Binder design against a DUF2251 domain-containing protein

The site on this target, a DUF2251 domain-containing protein from Bacteroidota, mixes greasy and acidic side chains across a set of strands and their flanking loops. A helical binder has to cover the first kind without leaving the second buried and unpaired. Every structure and outcome here comes from computation, not from an assay.

Target sequence: MKMYIYEEEIFYPGKDIFIDSTADNENAVVFEDNEETGYFYAVERSDGLEILDALHIYNVKNIVDKDKPSTLKILWSEDESIALLSINDYYHAHFDFKSKAGYCRTGFPENGSWAKVKERELTDDLLESISKK

Starting binder, 75 residues: LNEQFTEEWRRKNGISEEDFAELLRTIEEGRELARSSDDSEEARRRRFAVVRGLYEFADKYPHIPLSLLLDAAKQ

Predicted starting complex, target first:
Amino acid sequence: MKMYIYEEEIFYPGKDIFIDSTADNENAVVFEDNEETGYFYAVERSDGLEILDALHIYNVKNIVDKDKPSTLKILWSEDESIALLSINDYYHAHFDFKSKAGYCRTGFPENGSWAKVKERELTDDLLESISKK
Amino acid sequence: LNEQFTEEWRRKNGISEEDFAELLRTIEEGRELARSSDDSEEARRRRFAVVRGLYEFADKYPHIPLSLLLDAAKQ
């Protein structure tokens, strides 16, 4: 399955930011750094912003090079059912809007709203399986 | 729904008094925001903070369904 870059932004971990991406089918995601943590959200863009699932990406205090800019990319699959989050060309998170599942490298939070699966850890095997769909 | 989050419910679920007070505050903030049409960046930050707080609570108390908390915060 081919992935397309919809959003590419420069940011600094620990600086407040929202970076949004809405696909043509209205599936939508948001990246937020609130100065303490980085989170990736699946959202519904109907009459009000509704958060469907949330994935912890990083704690700012654990970032070693936060004074250097980072490159964030949000990618969507061709059918716009899958979103990927990349920071500095490393995949951190994945939402699948068909199966309603979210995965991230930390696996946190384990009890997310879309936590229909027990394992929320994003692995390289999972990323490889997405590419073969 | 509001009558469900009582002192008896807190004790039955092993929730500390401090965490319970914070849960109730977070739920009420979510309800206030759900009644609002405010699309400002500040309102957006507050909505996201509510969701983070409920997720963190549910991680600390995994026997309490997150869906219950999210539904309560939309009322």
């Amino acid at each position: 399955m081919k992935m397309y870059i919809y959003e590419e932004e420069i940011f600094y971990p620990g600086k407040d930011i929202f970076i949004d991406s809405t696909a043509d089918n209205e599936n939508a995601v948001v990246f937020e750094d609130n100065e303490e943590t980085g989170y990736f959200y699946a959202v519904e863009r109907s009459d009000g912003l509704e958060i469907l699932d949330a994935l912890h990406i990083y704690n700012v205090k654990n970032i070693v090079d936060k004074d250097k800019p980072s490159t964030l990319k949000i990618l969507w699959s061709e059918d716009e059912s899958i979103a990927l989050l990349s920071i500095n060309d490393y995949y951190h998170a994945h939402f699948d809007f068909k199966s309603k599942a979210g995965y991230c490298r930390t696996g946190f939070p384990e009890n997310g709203s879309w936590a229909k699966v027990k394992e929320r850890e994003l692995t390289d095997d999972l990323l490889e399986s997405i590419s073969k769909k | 729904l509001n009558e469900q989050f009582t002192e008896e419910w807190r004790r039955k679920n092993g929730i500390s008094e401090e965490d319970f007070a914070e849960l109730l505050r977070t739920i009420e903030e979510g309800r206030e925001l759900a009644r609002s049409s405010d699309d400002s960046e500040e309102a957006r930050r507050r909505r996201f903070a509510v969701v983070r707080g409920l997720y963190e609570f549910a991680d600390k108390y995994p026997h309490i369904p997150l869906s219950l908390l999210l539904d309560a915060a939309k009322q």

The binder docks mainly through helix 3. Its Phe48 lies among target Phe18, Val30, Tyr41, Leu49 and Ile51, while its Arg44, Arg45 and Arg52 pair with target Asp20, Asp16 and Glu32, respectively. Each candidate is built on and compared with the template, the best design so far.

With E41D, Y55R and L70E, predicted binding worsens sharply. Binder Tyr55 hydrogen-bonds to target Asp53 and Ser113 and rests against Ala54 and Pro109, whereas the other two positions hardly reach the target. Losing the ring is a plausible cause, but the candidate has no reliable docked structure to check.

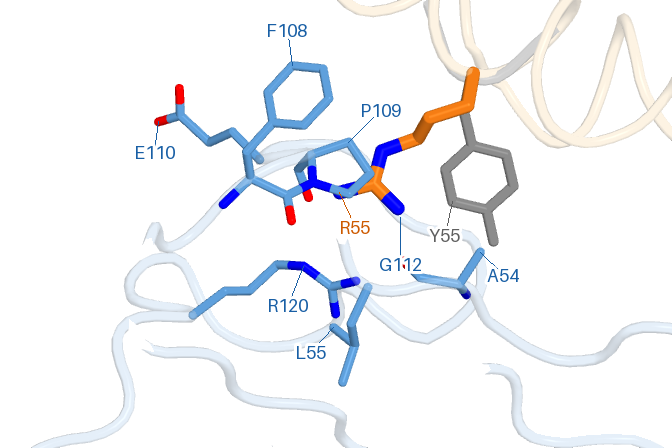
Y55R laid onto the template's pose near target Ala54, Pro109 and Gly112, with the old side chain gray, the new one orange and target residues blue. Throughout, dashed lines are the polar contacts of just the one model drawn; the text goes by what most predictions agree on, which may be fewer bonds.

R45K, F48I and R52L probably leave the binder holding the target far less tightly. No dependable complex emerges. The mutations alter helix 3's central aromatic and both residues that pair with target Asp16 and Glu32, so blame cannot be divided.

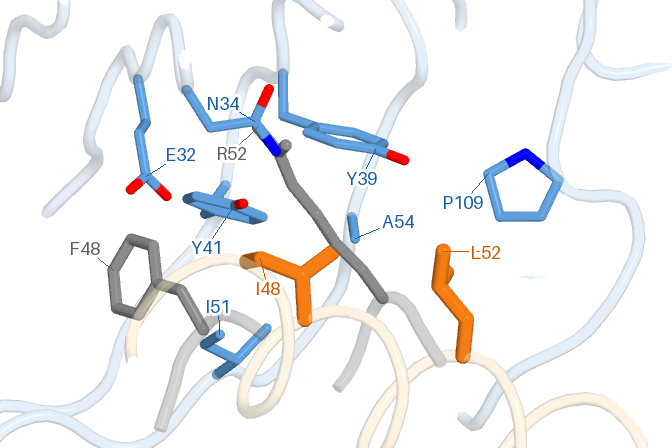
F48I and R52L near target Glu32, Tyr39, Tyr41 and Ile51.

Next is R44Y, and predicted affinity improves. This helix 3 position gives up target Asp20 and Phe18 to lie against Gly48 and Leu49. Binder Arg45 gains a salt bridge to target Glu32, and binder Phe48 reaches target Val43. Covering the nonpolar loop seems worth more than the lost charge pair. The candidate becomes the template.

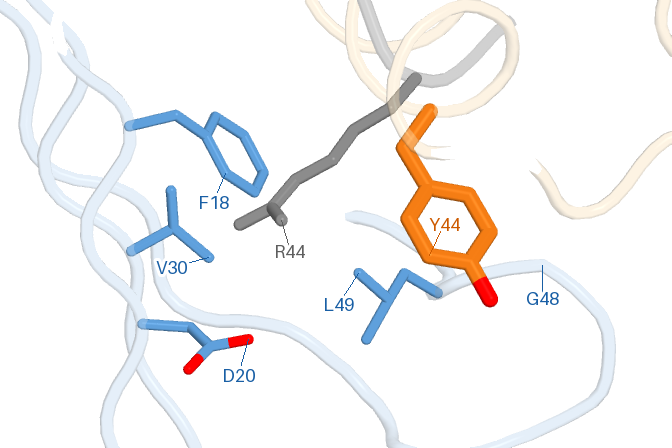
R44Y with target Phe18, Asp20, Gly48 and Leu49.

Incorporating E41P, R45E and L70I is expected to reduce affinity greatly. Binder Glu45 would face target Asp16 and Glu32, the arginine's former partners, and proline could disturb helix 3. Both explanations are inferences, since the docking is uncertain.

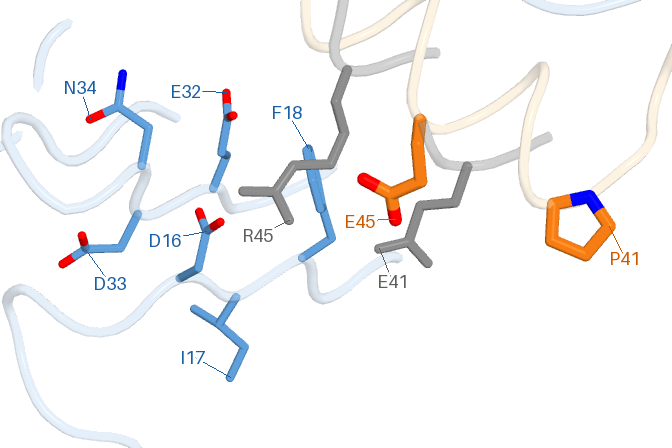
R45E and E41P near target Asp16, Phe18 and Glu32.

For the binder carrying D59R, S67A and L70E, modelled association is strongly favored over the template. Binder Arg59 drops the aspartate's hydrogen bonds to target Glu110 and Asn111 and lies against His56 and Phe108, ring surfaces that can suit a flat guanidinium group. On helix 4, Glu70 gains a hydrogen bond to target Ser113, while Ala67 only grazes target Asn111. No single mutation can be credited, and all three enter the template.

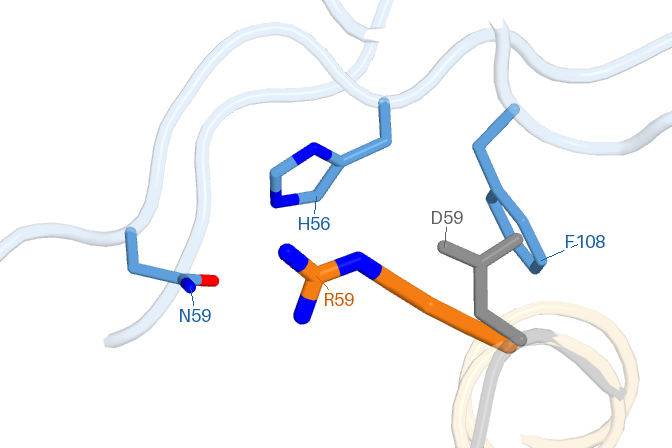
D59R with target His56, Asn59 and Phe108, the old binder laid onto the new pose.

Predicted binding with R59K worsens markedly. Lysine keeps the charge and still touches target Phe108, but loses His56, and binder Leu66 leaves target Pro109. Arginine's shape and reach appear to matter beyond its charge.

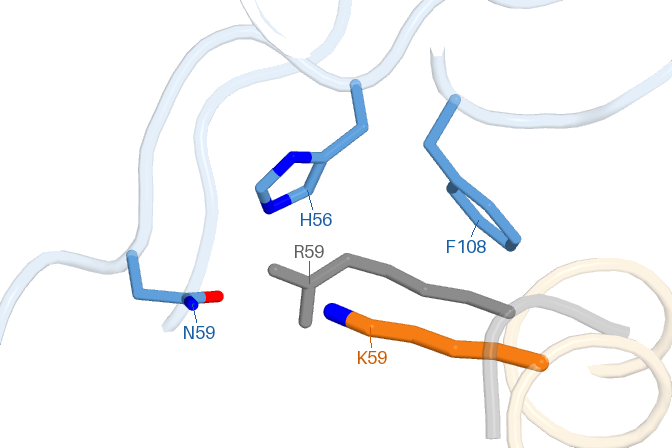
R59K with target His56, Asn59 and Phe108.

Y44F, Y55F and E56K likely make the binder grip much less tightly. The new helix 3 residues cannot keep the hydrogen bonds from binder Tyr44 to target Arg45 and from binder Glu56 to target Tyr39. The pose shifts, Phe55 slides toward target Ile51 and Gly112, and binder Arg59 leaves target His56 and Phe108. The effects cannot be separated.

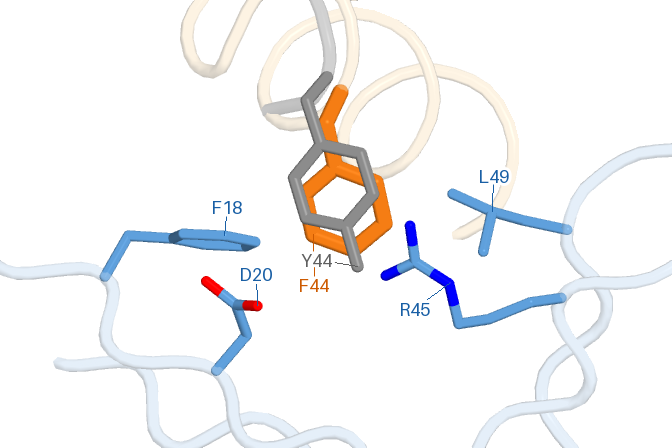
Y44F with target Phe18, Asp20, Arg45 and Leu49, the old binder laid onto the new pose.

With R45T, R52Y and E56R, computed affinity falls steeply, and no trustworthy pose remains. The mutations remove both arginines serving target Asp16 and Glu32 and reverse the charge beside target Tyr39. Unpaired target acids may contribute.

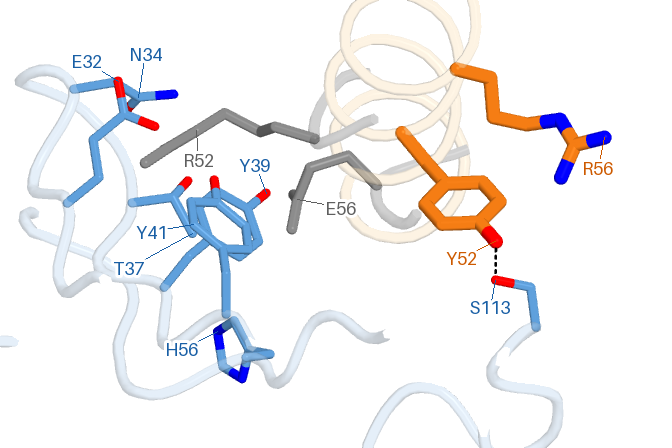
R52Y and E56R near target Glu32, Asn34 and Tyr39.

Introducing F48V is predicted to reduce affinity. Valine retains target Phe18, Tyr41 and Ile51 but falls short of Val30, Val43 and Leu49. Binder Tyr44 picks up target Val30 and Val43, apparently without making up for the missing ring.

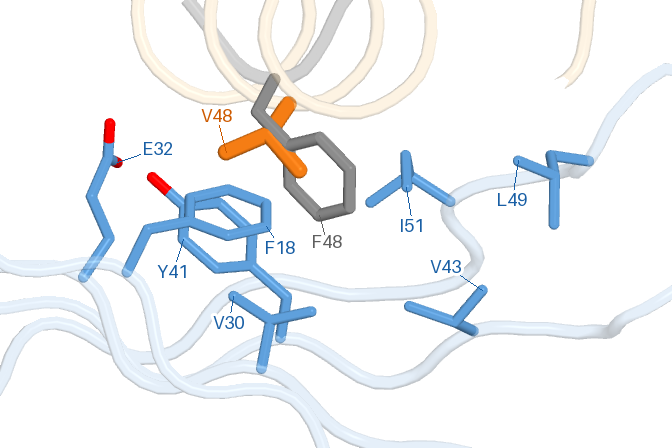
F48V among target Phe18, Val30, Tyr41, Val43, Leu49 and Ile51.

With Y44A, F48L and L66Q, modelled association is strongly disfavored relative to the template. Binder Ala44 keeps only target Leu49, Leu48 misses target Val30 and Val43, and Gln66 on helix 4 merely brushes target Pro109 and Asn111. Together they probably cover too little nonpolar surface.

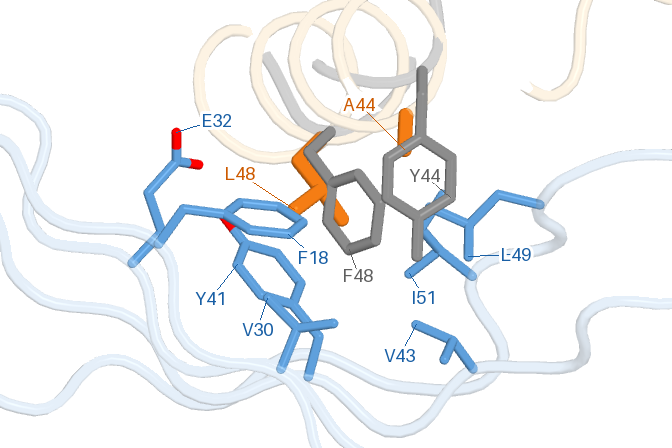
F48L and Y44A near target Phe18, Val30, Val43 and Leu49.

Binding with E56L is predicted to worsen greatly. The binder's glutamate both rests on and hydrogen-bonds to target Tyr39, while leucine does neither and only skims Tyr41. The pose shifts and binder Arg52 loses target Asn34, suggesting that this polar contact helps position helix 3.

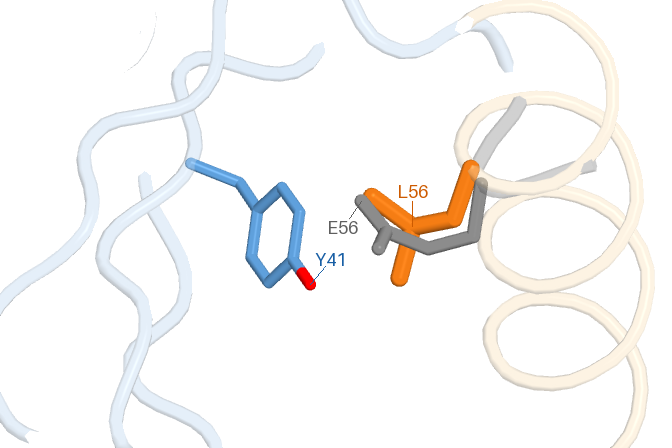
E56L with target Tyr41, the old binder laid onto the new pose.

R45V, E56R and E70I probably leave the binder attached far less tightly. They replace the binder's partners for target Asp16 and Glu32, for Tyr39 and for Ser113. With no credible complex, the individual costs are unknown.

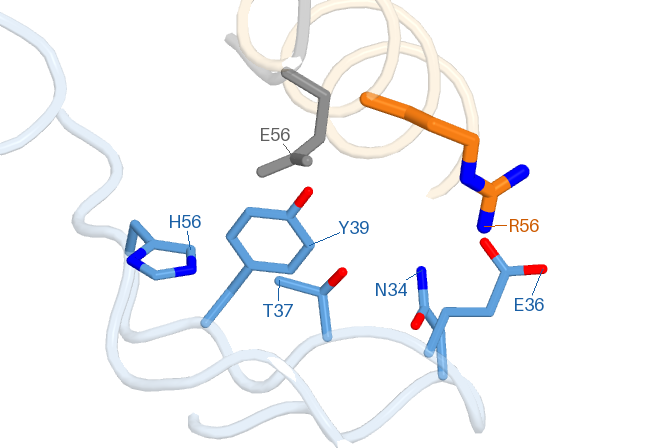
E56R near target Asn34, Thr37, Tyr39 and His56.

For F48I, predicted affinity declines. Isoleucine reaches target Val30, which valine missed, but still loses Val43 and Leu49. Hydrophobicity alone seems insufficient here, as neither branched side chain spans the patch as the ring does.

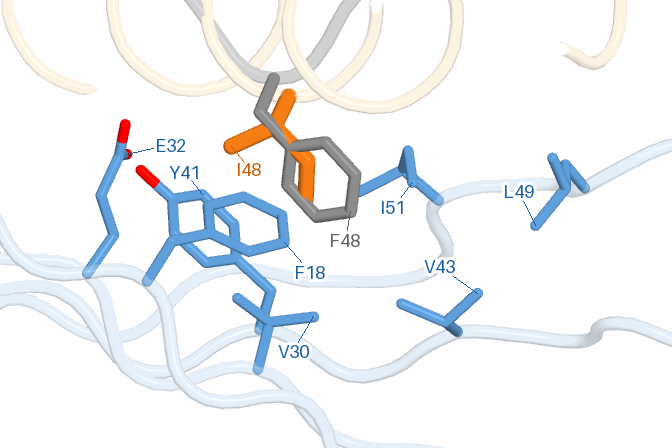
F48I among target Phe18, Val30, Tyr41, Val43, Leu49 and Ile51.

Incorporating F48L, R52P and E56D is expected to cut affinity severely, and the binder finds no convincing placement. Proline removes the salt bridge to target Glu32 and may break helix 3, while the other mutations shrink the side chains facing the greasy patch and target Tyr39.

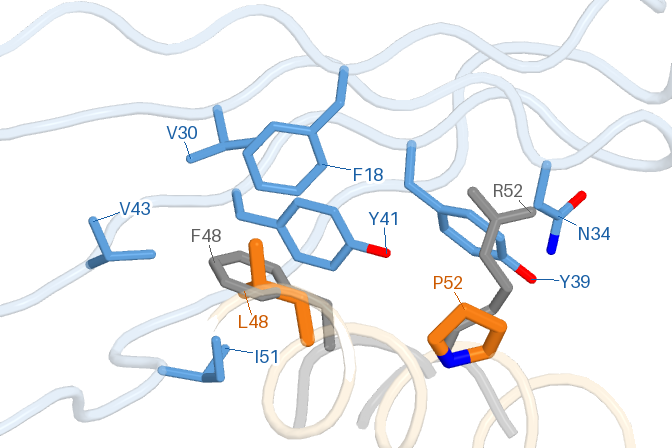
F48L and R52P near target Phe18, Val30, Asn34 and Tyr39.

For the binder carrying R31Q, F48Y and L66V, predicted association is favored over the template. Binder Tyr48 keeps all the phenylalanine's partners, with no hydrogen bond evident for its hydroxyl. Gln31 on helix 2 stays clear of the target, and Val66 gives up target Pro109. The contacts do not explain the gain. All three mutations join the template.

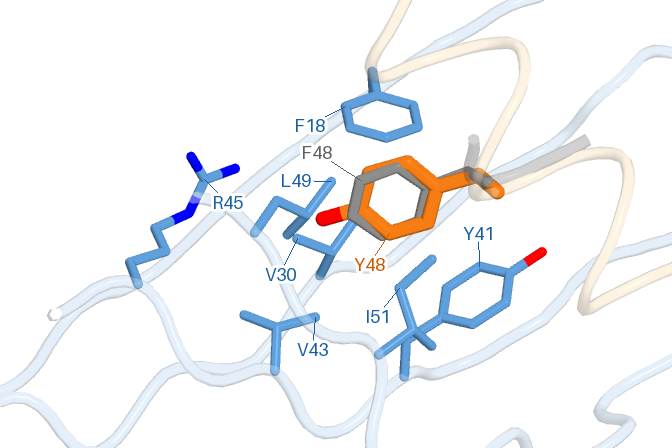
F48Y among target Phe18, Val30, Tyr41, Val43, Leu49 and Ile51.

With A58W, R59I and E70T, computed binding worsens sharply and the pose becomes unreliable. Tryptophan adds bulk to helix 3 beside target Pro109, isoleucine replaces the arginine lying on target His56 and Phe108, and threonine may be too short for target Ser113. Any of these could contribute.

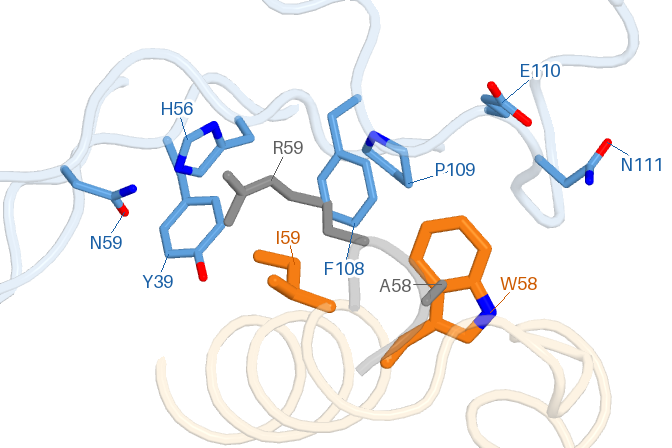
R59I and A58W near target His56, Phe108 and Pro109.

A21E, Y44R and R59V likely leave the binder holding on much less tightly. Glu21 on helix 2 makes no lasting contact, and binder Arg44 still touches target Leu49. Binder Val59 trades target His56 and Phe108 for Pro109. That fits the lysine result, although undoing the earlier R44Y may also cost.

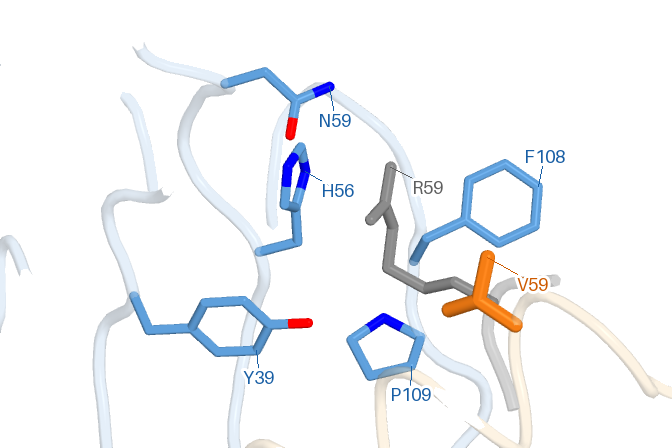
R59V near target His56, Phe108 and Pro109.

The best design carries R31Q, R44Y, F48Y, D59R, L66V, S67A and L70E. It has a confidently modelled interface and is predicted to bind far better than the start.

Final sequence: LNEQFTEEWRRKNGISEEDFAELLRTIEEGQELARSSDDSEEAYRRRYAVVRGLYEFARKYPHIPVALLEDAAKQ

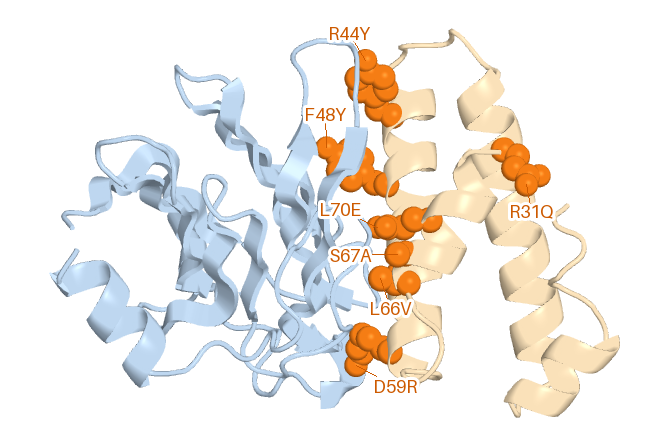
The final complex, with the target pale blue, the binder pale orange and side chains that differ from the start as orange spheres.

The predictions favor an aromatic ring at binder position 48, phenylalanine or tyrosine, spanning target Phe18, Val30, Tyr41, Val43, Leu49 and Ile51. Beside it they prefer tyrosine to arginine at 44, against target Leu49. Farther along helix 3, they favor glutamate at 56 to hydrogen-bond with target Tyr39, and arginine at 59 to lie on target His56 and Phe108.

Other preferences are less certain, because those positions change only in combination or not at all. The best design keeps Arg45 on target Phe18, Arg52 paired with target Glu32, and Tyr55 on target Ala54 and Pro109. On helix 4, its Glu70 hydrogen-bonds to target Ser113 and its Lys74 pairs with target Glu50.

The clearest things to avoid, by these predictions, are valine or isoleucine at binder position 48, leucine at 56 and lysine at 59. Proline within helix 3 and an acid at 45 also look risky, though neither is tested alone.